# Replacing residues in a minibinder against a Crp/Fnr regulator

The target is a Crp/Fnr family transcriptional regulator from Pseudonocardiaceae.

Target sequence: MPDHAADRGRAEIRSAGRSVPFHKGDRLITAGTHSDEVLLVEAGLLKALLPGPGVEPLVSLLGPGDLMGEIGVINGRPRSAHVIALGPGRAVHLAGSTFLRLRAQSEDVRALVDQTSLKRQHDADERQLAHMRDVPQRVAAVLLKWVTEQGHRTEAGLRLNGLSQHDLADAVAASEKSVETALGGLRAKGLLRTARMSFTLTDPRALARLLEV

Starting binder: SKEELIKKLKEELENLEEVMEYYQNIIDDIKKAGGKDPEDYNKYMKQYNKQKDRYDATAKKLEEAQ

Folding the sequences together gives this model.
């Protein structure tokens, strides 16, 4: 039932907004700016980065159905993250004033906002717990999470396209060399295949069991 | 202006072709894996068809503008 309400909320936003294309590398949201828009991903994959000197941690992947920019509109605060496209796609852009009216009038839009907030809290909790893991464990956990959330089935396993090894390094707060070593370990165990901008988990259940200890 | 409209429509068609290709590649992967998970297949087919419908509508607008 909550998933159906949130889906109806997405439909209201799509109807009230305008669909805008984006291309790989486009910056849809810039941290620190005051933008009066809420965005809903229609197609494609994007990454969210926290601003910082020299290191910009990758904290989230965003795909179809994900809402962005709503917290700043609701709280009247500047954007907290950069959002950058990992490939081609489209997002609905909705004026903040229209979003606030829809949220006030529609239980379905409120359900979407609640769902989004709960997901973000869960993701933040997971990131906080990552301090308990070493780099290989963090790489494995991030891959399991994102390939499961945004990937698709193939002959070889569950695959995610569009994410680079540099993106993984940003996500786990480690050097690219440390990430490559961790990826090599997973490949040697037969749990992972890699290609340019592509990760395939050959046995996601086995990977999940590895992380339980 | 009509020149700006035509340029915008052409850019939109190019974007839609790229998005359609992205989803087609995923659909092909699913088919090679046996294509027996209807949720996964339906999810990406819906995305592809939505972009295809938009492509057709945009192409019609471009034809009319020229």
């Amino acid at each position: 039932m909550p998933d159906h309400a949130a889906d109806r909320g997405r439909a209201e936003i799509r109807s009230a907004g305008r669909s805008v294309p984006f291309h790989k590398g486009d910056r849809l949201i810039t941290a620190g700016t005051h933008s009066d828009e809420v965005l809903l991903v229609e197609a494609g994959l994007l990454k969210a980065l926290l601003p910082g000197p020299g290191v910009e941690p990758l904290v989230s992947l965003l795909g179809p159905g994900d809402l962005m920019g709503e917290i700043g509109v609701i709280n009247g605060r500047p954007r907290s993250a950069h959002v950058i496209a990992l490939g081609p796609g489209r997002a609905v852009h909705l004026a903040g004033s229209t979003f606030l009216r829809l949220r006030a009038q529609s239980e379905d839009v409120r359900a979407l906002v609640d769902q989004t907030s709960l997901k973000r809290q869960h993701d933040a909790d997971e990131r906080q717990l990552a301090h308990m893991r070493d780099v290989p464990q963090r790489v494995a956990a991030v891959l399991l999470k994102w390939v499961t959330e945004q990937g698709h089935r193939t002959e070889a396993g569950l695959r995610l396209n569009g994410l680079s090894q540099h993106d993984l390094a940003d996500a786990v707060a480690a050097s690219e060399k440390s990430v490559e070593t961790a990826l090599g370990g997973l490949r040697a165990k037969g749990l992972l295949r890699t290609a340019r901008m592509s990760f395939t988990l050959t046995d996601p259940r086995a990977l999940a069991r590895l992380l339980e200890v | 202006s009509k020149e700006e409209l035509i340029k915008k429509l052409k850019e939109e068609l190019e974007n839609l072709e790229e998005v359609m290709e992205y989803y087609q590649n995923i659909i092909d992967d699913i088919k090679k894996a046996g294509g027996k998970d209807p949720e996964d297949y339906n999810k990406y087919m819906k995305q592809y068809n939505k972009q295809k419908d938009r492509y057709d509508a945009t192409a019609k607008k471009l034809e009319e503008a020229q």

All structures and binding effects described here are computed, not measured.

## Round 1: R54→Y

R54→Y, in the binder's second helix, is predicted to weaken binding. The arginine forms a salt bridge with target E42 and rests against target R90 despite their shared charge. With tyrosine, the binder cannot be placed reliably, perhaps because a neutral ring cannot keep that bridge. The starting design remains the current lead.

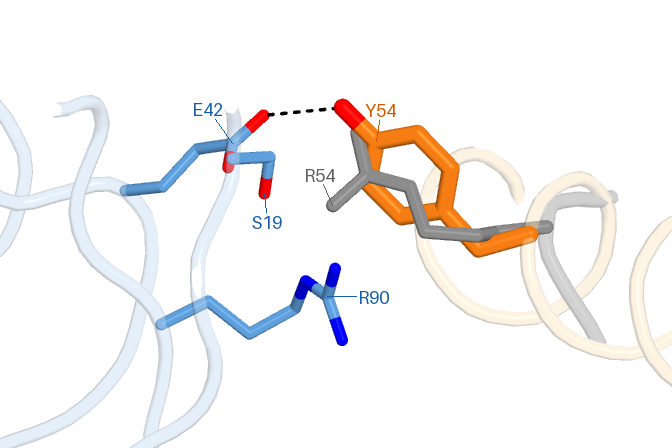
R54→Y, with the old side chain in gray, the new one in orange, and target S19, E42 and R90 in blue. Each close-up shows one of several predicted models, with close polar atoms joined by dashes; a bond that most other predictions lack is treated as absent in the text.

## Round 2: Q51→E

With Q51→E, also in helix 2, the design is predicted to bind more tightly. Glutamine only grazes target A43 and R90, and glutamate does the same while also brushing target E42. Elsewhere, binder N15 loses its contact with target H23 and its hydrogen bond to R90, and binder A33 parts from target E155.

These contacts do not explain the gain, though attraction between the new negative charge and R90 might. E51 is carried forward.

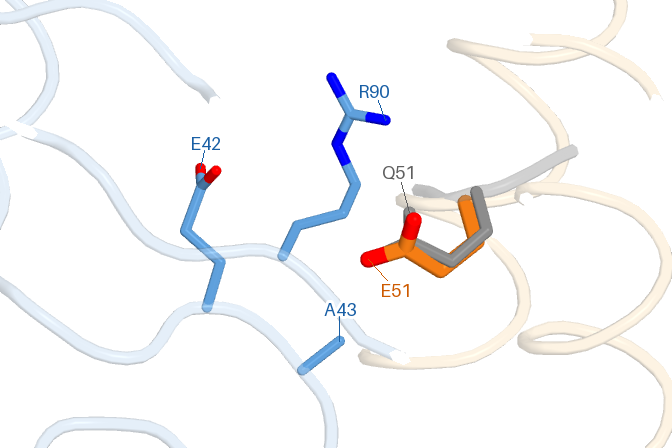
Q51→E beside target E42, A43 and R90.

## Round 3: E51→K

Reversing that charge with E51→K is expected to hurt badly. Glutamate's light contacts with target E42, A43 and R90 give way to a complex too uncertain to interpret. Negative beats neutral here and positive fares poorly, which suggests that this position responds to the charge of R90. E51 stays.

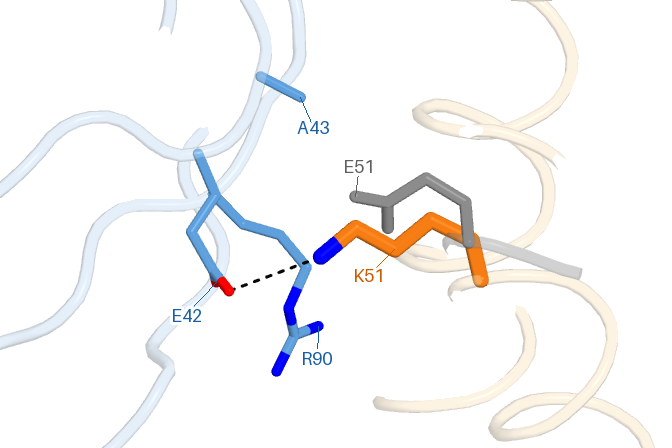
E51→K with target E42, A43 and R90.

## Round 4: I26→R

The helix 1 variant I26→R is predicted to bind far worse than the current lead. Isoleucine lies against target H152, whereas the arginine variant finds no dependable placement. A long, charged side chain probably fits poorly where a compact hydrophobic one meets the histidine ring. The binder keeps I26.

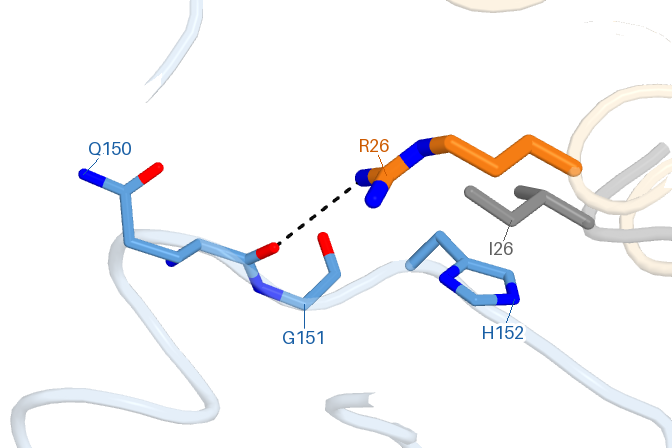
I26→R near target Q150, G151 and H152.

## Round 5: K32→Q

K32→Q, late in helix 1, is predicted to weaken binding. Lysine runs alongside target E155, but glutamine hardly reaches it. The shorter, neutral side chain likely gives up both surface contact and some attraction to the acid, and the replacement is dropped.

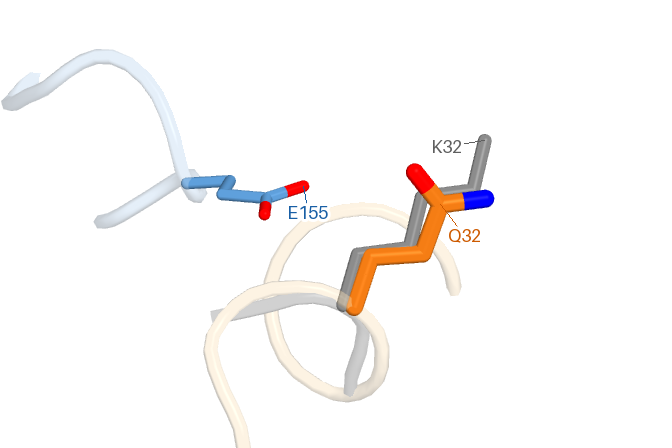
K32→Q next to target E155.

## Round 6: E12→A/E18→D

Together, the helix 1 replacements E12→A/E18→D are expected to hurt. Binder E12 forms a salt bridge with target R90, while alanine makes no lasting contact. At binder position 18, either acid leans on target P88. The lost bridge is the likelier cause, but the pair cannot separate the two effects. Neither is kept.

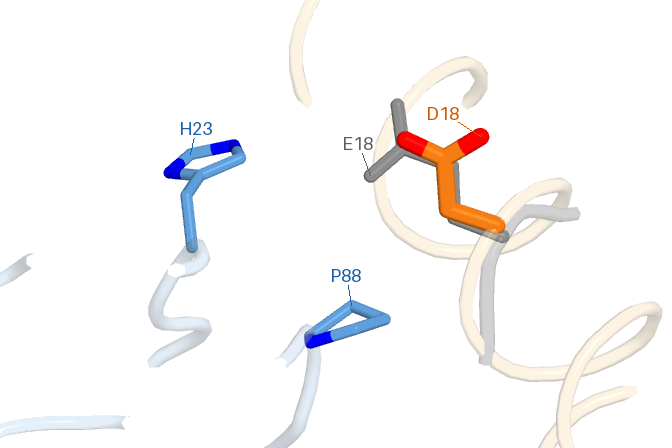
E18→D with target H23 and P88.

## Round 7: I30→A

Trimming a helix 1 side chain with I30→A gives a design predicted to bind more weakly. In the current lead, isoleucine sits against target H152, whereas alanine only skims target R153. Binder N15 regains contact with target H23, but this apparently does not make up for uncovering H152. I30 is retained.

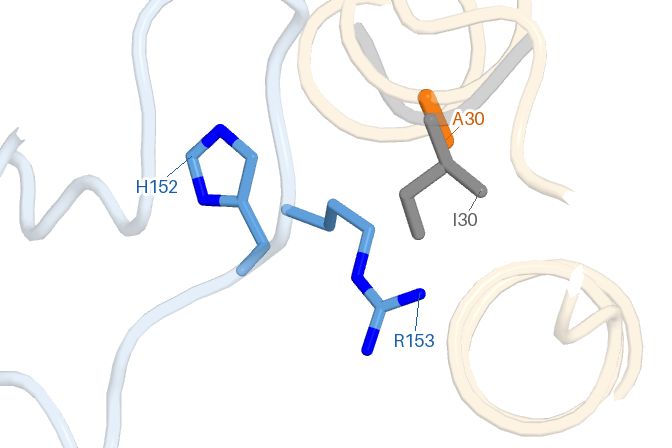
I30→A beside target H152 and R153.

## Round 8: V19→Y/I26→Q

V19→Y/I26→Q, both in helix 1, is predicted to weaken binding sharply. Valine nestles against target P88 and G89, and isoleucine against target H152; the variant yields no trustworthy arrangement. Tyrosine may be too bulky, or glutamine, like arginine before it, too polar for position 26. Either or both could be responsible, and the current lead stands.

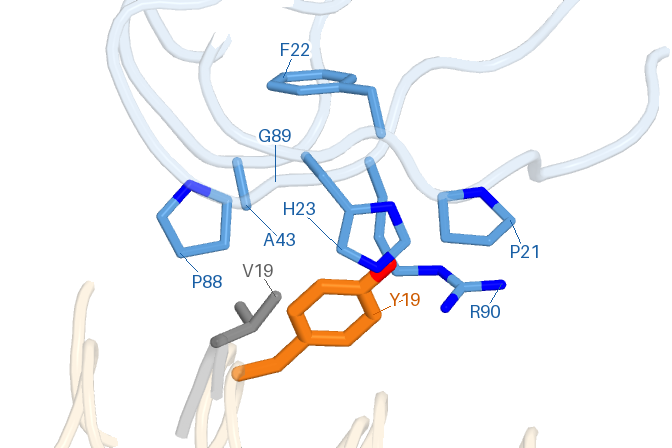
V19→Y among target P21, F22, H23, A43, P88, G89 and R90.

## Round 9: I30→L

The I30→L design is predicted to bind worse. Leucine meets target R153 instead of H152, and binder D40 loses its hydrogen bond to the R153 backbone. Alanine and leucine both give up H152, suggesting that isoleucine's shape matters as well as its hydrophobicity. I30 stays again.

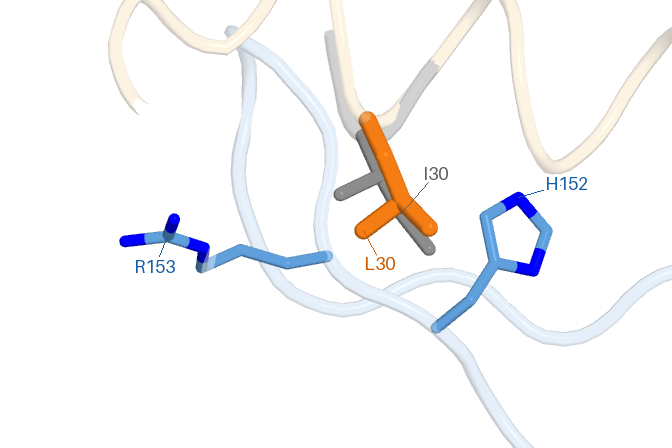
I30→L with target H152 and R153.

## Round 10: E12→K

E12→K is expected to hurt severely. It removes the salt bridge from helix 1 to target R90, and the binder's position becomes uncertain. Repulsion between lysine and R90 would explain why this fares worse than the earlier pair containing alanine. The glutamate is kept.

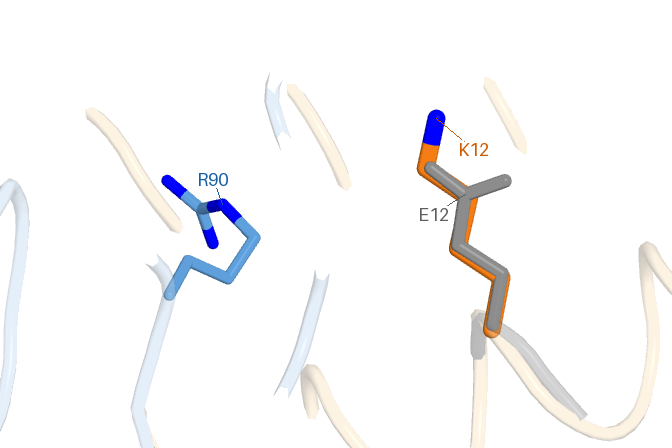
E12→K near target R90.

## Round 11: A33→N

With A33→N, near the end of helix 1, the design is predicted to bind far more weakly. In the current lead, alanine tucks against target R153 and T154. No reliable complex emerges with asparagine, possibly because the space is too tight for a larger, polar group. A33 remains.

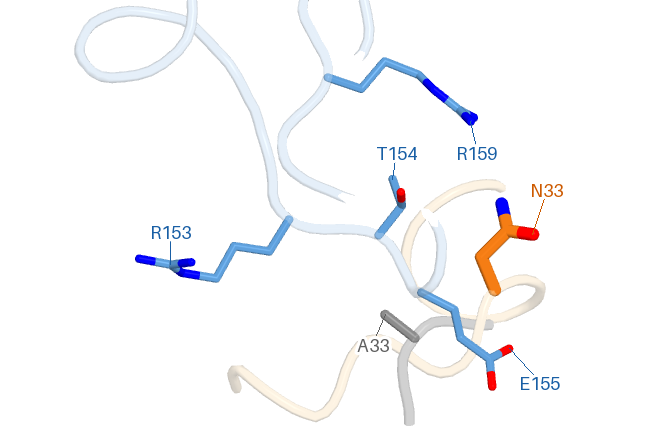
A33→N with target R153, T154, E155 and R159.

## Round 12: R54→Y

R54→Y, now made in the design carrying E51, is predicted to weaken binding greatly. The salt bridge to target E42 and the contact with target R90 again give way to an unresolved placement. Seeing a loss in both backgrounds supports the inference that the bridge matters, and R54 is retained.

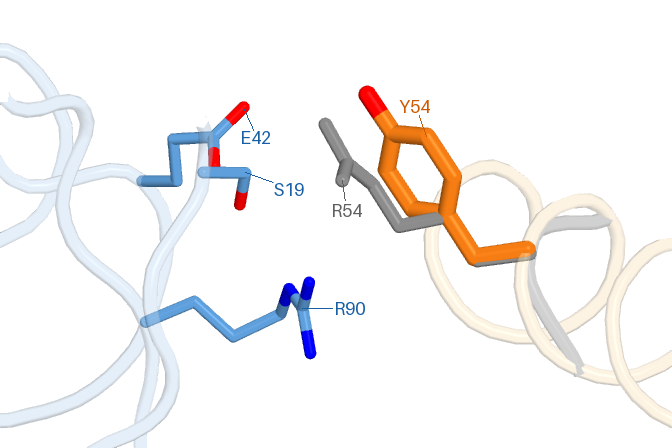
The R54→Y variant laid onto the earlier design's pose, with target S19, E42 and R90.

## Round 13: D29→E/K32→G

The helix 1 pair D29→E/K32→G is predicted to leave binding about the same. Like aspartate, binder E29 hydrogen-bonds to target H152 and forms a salt bridge with target R159. It adds a hydrogen bond to target N161 but loses the close fit against H152 and T154. Glycine retains little of lysine's contact with target E155, while binder A33 now meets E155 and binder D40 meets H152.

Gains and losses may cancel, so neither replacement can be called neutral alone. The current lead is unchanged.

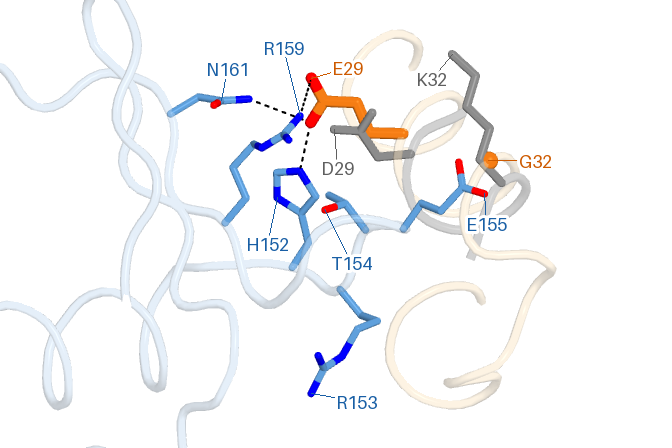
D29→E/K32→G with target H152, R153, T154, E155, R159 and N161.

## Round 14: N15→H/G35→V

N15→H/G35→V is predicted to strengthen binding. In helix 1, histidine preserves asparagine's contact with target P21 and its hydrogen bond to the target F22 backbone. It also lies against target H23 and G89 and hydrogen-bonds to the G89 backbone. Binder position 35, in the loop, has no persistent target contact before or after, though nearby A33 regains target E155.

The histidine ring offers the more visible explanation, but valine could act through the shape of the loop, and neither is tested alone. Both join the current lead.

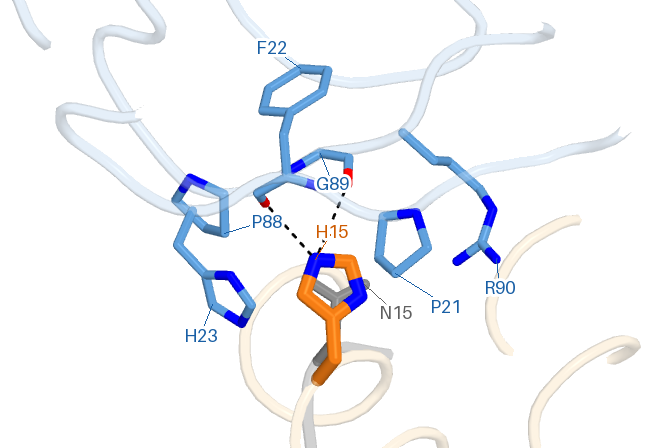
N15→H among target P21, F22, H23, P88, G89 and R90.

## Round 15: D40→E

Lengthening a helix 2 side chain with D40→E is expected to help. In the current lead, aspartate only brushes target G151, H152 and R153. Glutamate settles against H152 and R153 and hydrogen-bonds to the R153 backbone. Since the charge is unchanged, the extra reach is the probable benefit. E40 is carried forward.

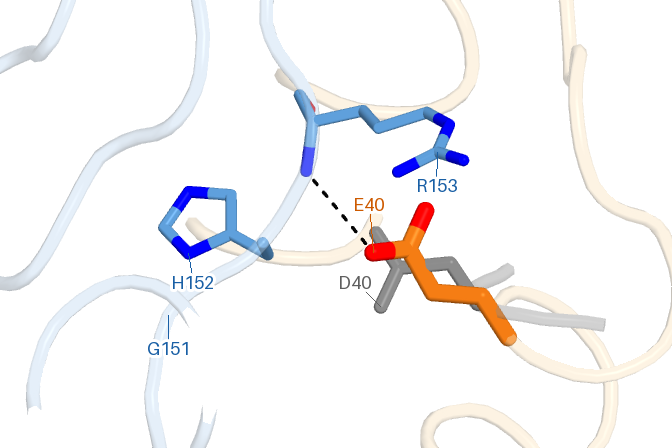
D40→E beside target G151, H152 and R153.

## The resulting design: N15→H/G35→V/D40→E/Q51→E

The best design overall is: SKEELIKKLKEELEHLEEVMEYYQNIIDDIKKAGVKDPEEYNKYMKQYNKEKDRYDATAKKLEEAQ

It is predicted to bind far more tightly than the starting binder, and its interface is modelled with confidence.

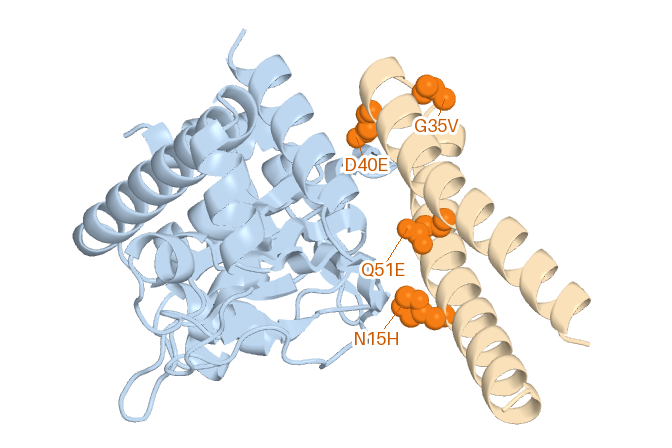
The whole final complex, with the target in pale blue, the binder in pale orange, and side chains that differ from the start as orange spheres.

## What this target wants from a binder

The predictions favor a close fit around target H152. Binder I26 and I30 supply branched hydrophobic surfaces, while D29 hydrogen-bonds to the ring and pairs with target R159. Binder E40 and Y44 flank H152 and reach the target backbone at R153 and G151, respectively. Nearby, a small residue is favored at binder position 33, and lysine at 32 beside target E155.

Across the rest of the site, binder V19 and E18 cover target P88, and polar side chains engage the target's backbone: H15 at F22 and G89, Y23 at G44, and Q47 at E42. The evidence for H15 comes only in company with V35.

Around target R90, the predictions favor acids at binder positions 12 and 51, although neither makes a firm contact in the final model. They also favor arginine at 54, opposite target E42. They argue against lysine at 12 or 51, tyrosine at 54, arginine at 26, alanine or leucine at 30, glutamine at 32 and asparagine at 33, as well as the pairs E12→A/E18→D and V19→Y/I26→Q.